# A minibinder against a bacterial cupin

The target was a bacterial cupin type-2 domain-containing protein.

Target sequence: MQTIHLIKAGTGKYFLLGSDLVIVKAGSQETGGTMLVLEVTVPAGGGPPMLHRHVYAETFYFLKGTFLVSTTDSHSRIRTQLVQPGDVLSIPSMAWHNFKNVSDTPGRFLVVHSSPVMEGLLQELGQPWEDSSFLIAEEVPPTPQQLQAMRQVLEKYMEFLPPDQLTR

Starting binder: MTWSEALELYFILAAGLRNGEATEEEIKEILRNVGYTEEQTEELLQMIKEDAKEELPDEYAEAFKEFKKELKQ

Predicted complex (target, then binder):
């Protein structure tokens, strides 16, 4: 049975993932298991910790703030570029990438994944968040055990650029 | 400090140790200044030493050199 889903502005499933506010606008249930649509707010200086890659492709539409995007065009060379609101960044399957909010205020983008698999990461590491108006202030640093657990879960969903891969 | 920043710092410190740019005592002092207890600092240092056995991306080593310059200012 086909059902058309309208997800109103400011609504969706809210999660805190680390310090990022992640809104699931359309997940597996809304897209028939084919895509994932997220709206993400990233605090100043925030972003994923390292270059990473995954099987699903991503297309970003940047909404607010300036991000520095890192990619690799070879094993040993990292390229960076600034992206602004209105820019689109399309990341093919298994391409190494990272982003960092280099503005001094929260940044925001919409991102579409070619599969809903990231919902699993949100279930394992995401903290459901009930107040869409709050941005996360600085937190205390994670304990060594929390850091290890976070790393172990992330590795189920993505690869991080290991040192040995850069030299090959 | 965000958790993303903490994980990034962790790998920057591992690269610094691997490349001989940081000593264990420098790493412990940095971790204490971030807010870790002595017990947590020792635990993180052991984790960092394990990861430093692997070669790390040049970008992290360069990041540590810039980080170290800022500390001296």
């Amino acid at each position: 049975m086909q059902t058309i889903h309208l997800i109103k502005a400011g609504t969706g499933k809210y999660f805190l993932l680390g310090s990022d506010l992640v809104i699931v606008k359309a997940g597996s249930q809304e897209t028939g298991g084919t895509m994932l649509v997220l709206e993400v707010t990233v605090p100043a200086g925030g972003g994923p910790p390292m270059l990473h890659r995954h099987v699903y492709a991503e297309t970003f539409y940047f909404l607010k703030g300036t991000f520095l995007v890192s990619t690799t065009d070879s094993h040993s060379r990292i390229r960076t570029q600034l992206v602004q609101p209105g820019d689109v960044l399309s990341i093919p399957s298994m391409a190494w990438h990272n982003f960092k909010n280099v503005s001094d205020t929260p940044g925001r983008f919409l991102v579409v994944h070619s599969s809903p698999v990231m919902e699993g990461l949100l279930q394992e590491l995401g903290q459901p968040w009930e107040d869409s108006s709050f941005l996360i202030a600085e937190e205390v640093p994670p304990t060594p055990q929390q850091l290890q657990a976070m790393r172990q879960v992330l590795e189920k969903y993505m690869e991080f650029l290991p040192p040995d891969q850069l030299t090959r | 400090m965000t958790w993303s920043e903490a994980l990034e710092l962790y790998f920057i410190l591992a690269a610094g140790l691997r490349n001989g740019e940081a000593t264990e005592e420098e790493i412990k002092e940095i971790l204490r200044n971030v807010g870790y207890t002595e017990e947590q600092t020792e635990e993180l240092l052991q984790m960092i030493k394990e990861d430093a056995k692997e070669e790390l991306p040049d970008e992290y080593a360069e990041a540590f050199k810039e980080f170290k310059k800022e500390l001296k200012q």

All structures and effects described here were predicted by computation, and none was confirmed by experiment.

## Helix 1 and the contacts around target P141–P144

Round 1 made the binder edits L7Q/L44N/L56E. L7 had packed against target P49, L147 and M150, and L44 against target P144, while L56 had no stable partner. The variant was predicted to lose affinity relative to the starting design, which remained the running best. No reliable pose emerged, perhaps because polar amides suited these hydrophobic patches poorly.

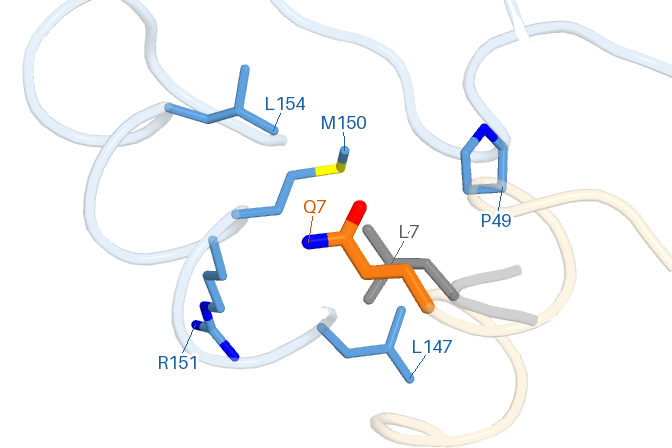
L7Q near target P49, L147 and M150, with the old side chain gray, the new one orange and target residues blue. Here and below, any dashes link polar atoms that lie close in one sampled model; the text counts only contacts that most of the models share.

Round 2 introduced Y36Q/L44K/E54L. Y36 had rested on target P141 and hydrogen-bonded to the backbone of P142; L44 lay on target P144, and E54 made no lasting contact. The predicted outcome for binding was a large decline. The pose was uncertain, but glutamine and lysine were plausibly poor substitutes for aromatic and aliphatic cover over the prolines.

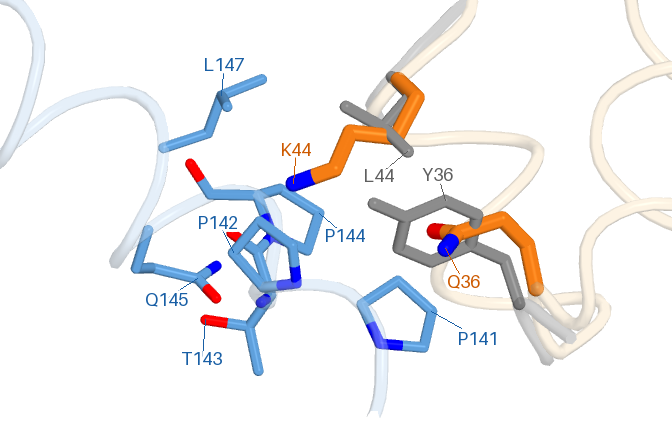
L44K/Y36Q near target P141, P142 and P144, with the variant overlaid on the earlier pose.

Round 3 tried S4D/E8Q/Y36F. S4 had hydrogen-bonded to the backbone of target G47, E8 grazed target P49, and Y36 met target P141 and P142. The modeled complex suggested looser binding than the running best, though its geometry was unreliable. Phenylalanine lacks a side-chain hydrogen-bond donor, and aspartate brings a charge, so either could have contributed.

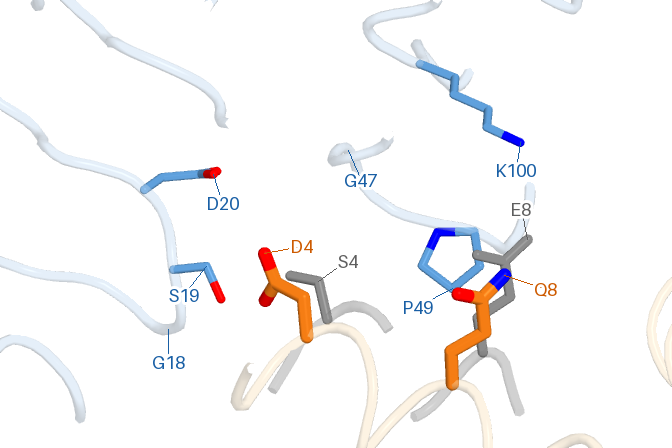
S4D/E8Q near target S19, D20, G47 and P49.

Round 4 tested L7R/E8K/E55L. L7 had occupied the patch formed by target P49, L147 and M150, while E8 brushed target P49 and E55 brushed target D164 and T167. This variant was expected to lose affinity. It had no dependable pose, but together with round 1 it suggested that position 7 preferred a nonpolar side chain.

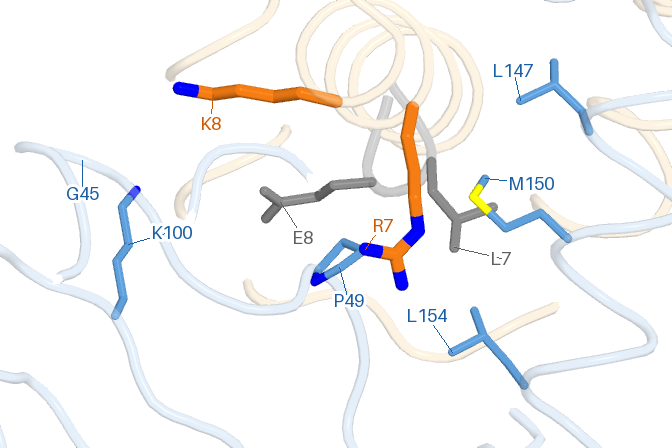
L7R/E8K near target P49, L147 and M150.

Round 5 brought Y36W/L56Q, replacing the tyrosine on target P141 and P142 and a leucine with no regular partner. The computed outcome was essentially no change in binding, so the running best stayed. W36 retained both the packing and the backbone hydrogen bond, probably because tryptophan also combines an aromatic face with a donor. Q56 found no partner, while binder W3 gained contact with target G18.

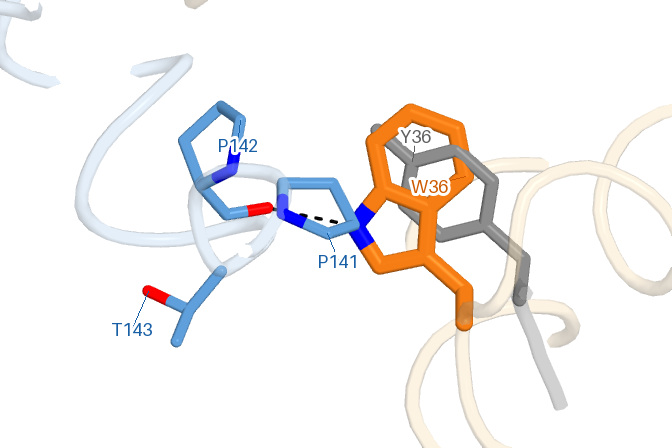
Y36W beside target P141, P142 and T143.

## Helix 4 and its approach to the target

Round 6 combined Y36W/E59Y/Y60L. Y36 had engaged target P141 and P142, E59 had only skimmed target I78, and Y60 had packed on target M50. The model suggested much tighter binding, and this became the running best.

Y59 hydrogen-bonded to the backbone of target L51 and packed against L51, I78 and P162. W36 preserved the tyrosine's contacts, L60 only grazed target M50 and L161, and binder F11 reached target F160 and L161. Since Y36W had appeared in a neutral variant, the new ring and hydroxyl at 59 offered the likeliest explanation, although E59Y was not tested alone.

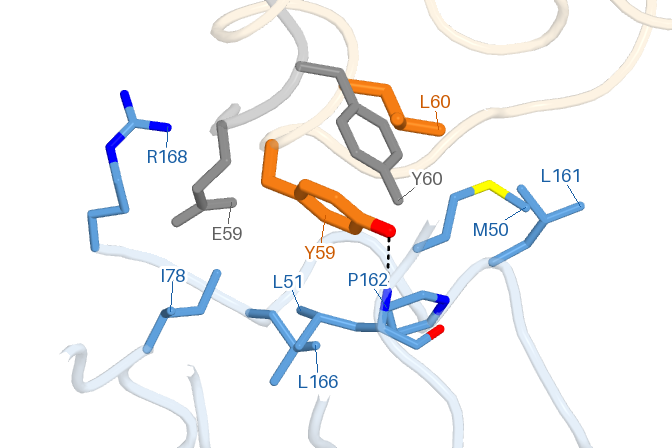
E59Y/Y60L among target M50, L51, I78, L161 and P162.

Round 7 made W3N/P57V/Y59E. W3 had packed on target P142, Q146 and M150, P57 on target L161 and P162, and Y59 on target L51, I78 and P162, with its hydrogen bond to L51. The variant was predicted to lose much affinity. No trustworthy pose was found; stripping aromatic rings from separate parts of the interface may have left too little to hold it.

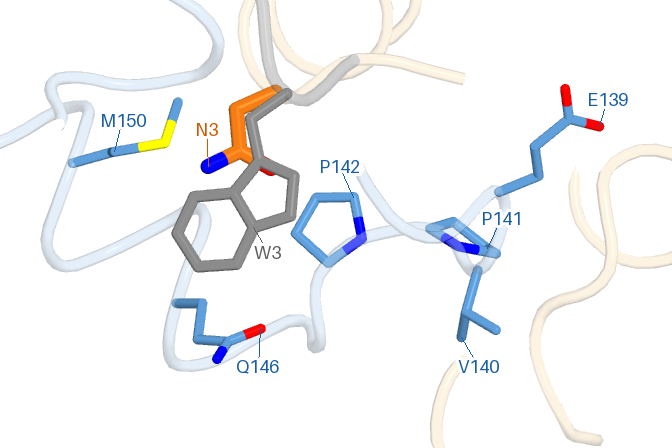
W3N near target V140, P142, Q146 and M150.

Round 8 introduced D58I/F67L/L71I. D58 had pressed against target D164, bringing like charges together, whereas F67 and L71 had no persistent target contacts. The predicted outcome was an improvement, and all three edits were carried forward. I58 packed on target L166, and binder E8 gained contact with target M50. Relief of charge repulsion was a plausible reason, though the other edits could have acted indirectly.

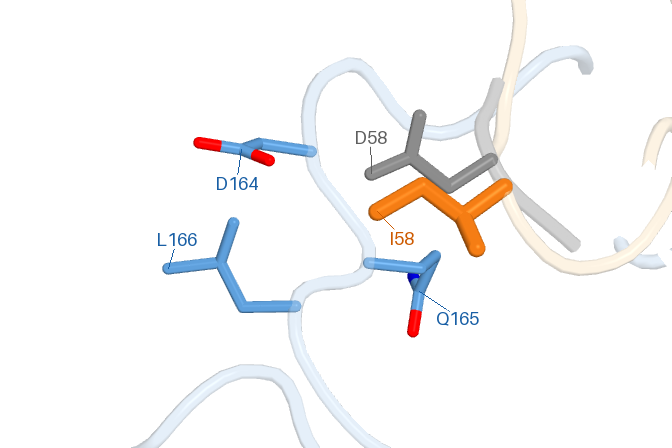
D58I beside target D164, Q165 and L166.

## Helices 1 and 3 and the loop before helix 4

Round 9 tried S4G/E43M. S4 now lay against target P49, while E43 packed on target P144 and hydrogen-bonded to Q145. The modeled complex suggested tighter binding, making this the running best. M43 packed on both residues, and G4 scarcely touched P49. The backbone of binder I58 gained a hydrogen bond to target D164, while binder F11 lost target F160. Methionine may have covered the proline better, but the effects of the two edits were not separated.

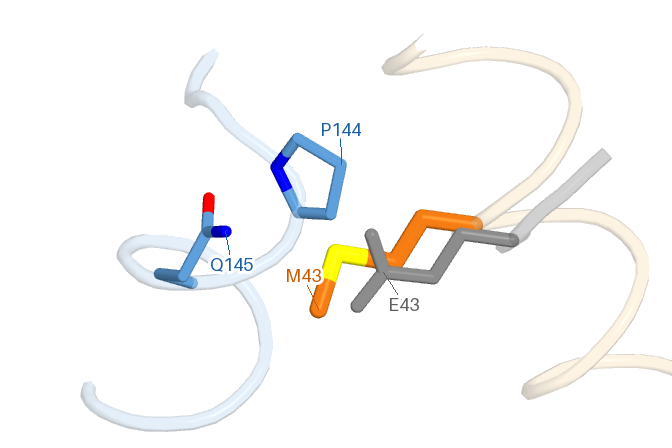
E43M beside target P144 and Q145.

Round 10 tested E5I/M43Q/P57G. E5 had brushed target G45 and P49, M43 had covered target P144 and Q145, and P57 had rested on target L161 and P162. The variant was expected to lose substantial affinity.

Q43 kept P144 and hydrogen-bonded to Q145, I5 grazed G45, and G57 had no stable contact. Binder T2 and L7 gained packing on target S19 and P49, respectively, but binder E8 lost target M50, binder V34 lost target P141, and the I58 hydrogen bond disappeared. Replacing rigid proline with glycine may have unsettled the approach to helix 4.

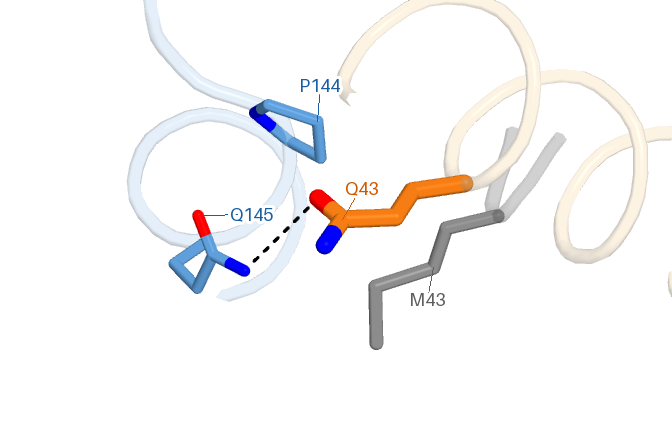
M43Q beside target P144 and Q145.

Round 11 brought E8M/F11Y/L44R. E8 had packed on target P49 and M50, F11 on target M50, R151 and L161, and L44 on target P144. The computed outcome for binding was a steep decline, with no credible pose. Like asparagine and lysine earlier, arginine at 44 may have been too polar for the proline surface, although each came with other edits.

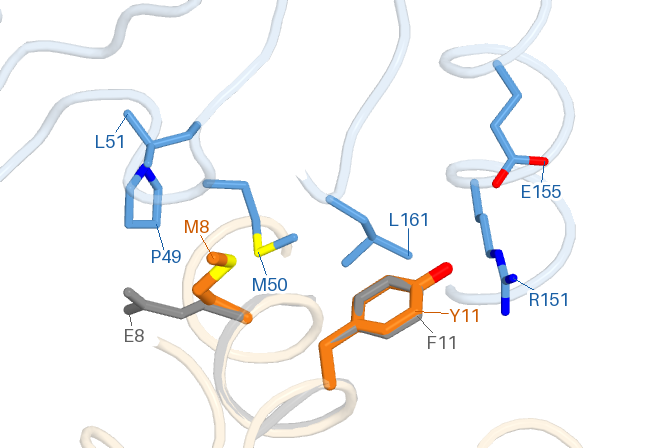
F11Y/E8M near target P49, M50, R151 and L161, with the variant overlaid on the earlier pose.

Round 12 made E5D/M47R/P57Q. E5 had lightly touched target G45 and P49, M47 had lain on target P144, and P57 on target L161 and P162. The model suggested much looser binding and could not place the binder with confidence. Arginine might have been repelled by nearby target R151, and the loop had again lost its proline.

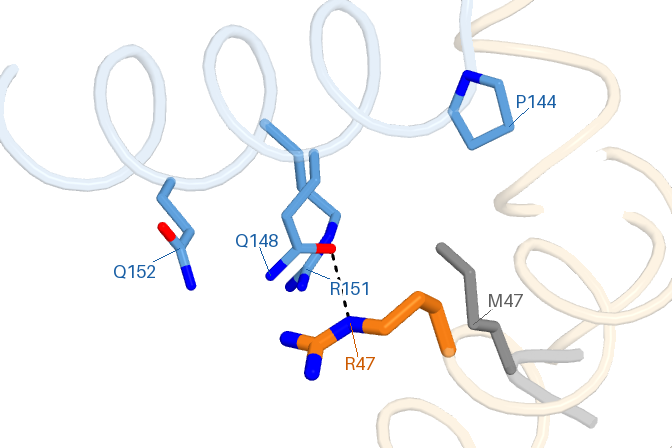
M47R near target P144, Q148 and R151.

Round 13 introduced W3H/L56I/P57K. W3 had hydrogen-bonded to the backbone of target V140 and packed on P142, Q146 and M150. L56 touched target L161, and P57 both L161 and P162. The variant was predicted to lose a great deal of affinity. Its pose was unresolved, but histidine, like asparagine, probably offered too little nonpolar surface to replace tryptophan; the loop edits could also have mattered.

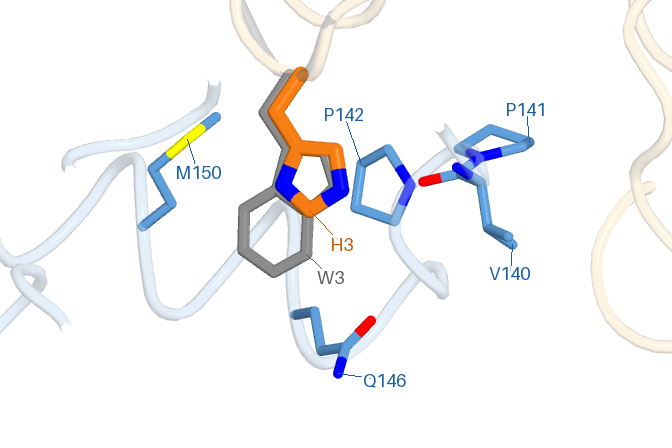
W3H near target V140, P142, Q146 and M150, with the variant overlaid on the earlier pose.

## The periphery and the surface around target L161

Round 14 tried N33R/F64W, at positions without steady target contacts. The predicted outcome was no appreciable change in binding, and the edits were not kept. Neither new side chain engaged the target, which probably explained the indifference.

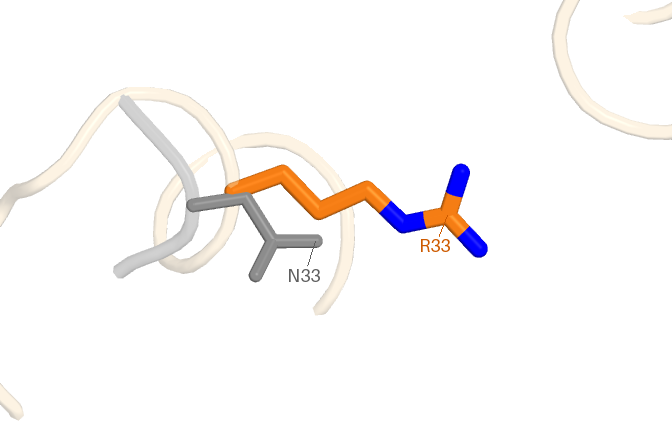
N33R, with no target residue near enough to be drawn.

Round 15 tested F11Y/L56F/P57Y. F11 had packed on target M50, R151 and L161, L56 on L161, and P57 on L161 and P162. The modeled complex suggested far looser binding than the running best.

The pose shifted. Y11 kept M50 and R151 and added a hydrogen bond to R151, F56 packed on target P162, and Y57 barely reached target P163. None retained L161. Binder E8 lost target M50 and binder I58 lost target D164. New contacts elsewhere, including binder Y10 with target R151, apparently did not compensate. Larger rings may have fitted poorly where leucine and proline had sat.

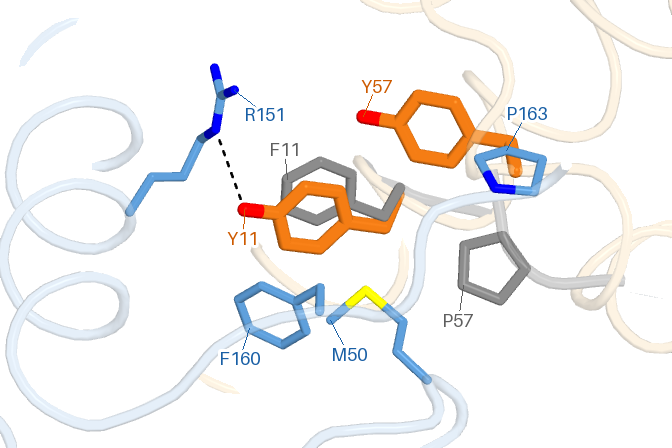
F11Y/P57Y near target M50, R151, F160 and P163, with the old binder overlaid on the new pose.

## What the target wants from a binder

The best design overall came from round 9 and carried S4G/Y36W/E43M/D58I/E59Y/Y60L/F67L/L71I. It had a confidently modeled interface and was predicted to bind far better than the start.

Final binder: MTWGEALELYFILAAGLRNGEATEEEIKEILRNVGWTEEQTEMLLQMIKEDAKEELPIYLAEAFKELKKEIKQ

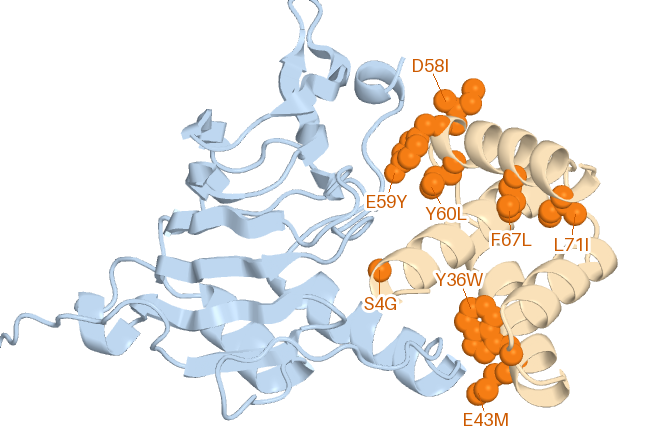
The final complex, with the target pale blue, the binder pale orange and side chains differing from the start as orange spheres.

The predictions favored aromatic side chains that could also bond to exposed target backbone: binder W3 at V140, tyrosine or tryptophan at binder position 36 at P142, and binder Y59 at L51. Around these they favored nonpolar packing, with binder L7 on target L147 and M150, binder F11 on target M50, R151 and L161, and binder M43, L44 and M47 over target P144. Binder L56 and P57 covered target L161, and an uncharged residue at 58 suited target D164. The salt bridge from binder D51 to target R151 persisted but was never tested.

The predictions argued against polar or charged side chains at binder positions 7, 44 and 47, smaller residues at 3, tyrosine at 11, and an acid facing target D164. Every variant replacing binder P57 was predicted to bind much more weakly. Because edits always came in groups, these preferences remained inferences from recurring patterns and modeled contacts.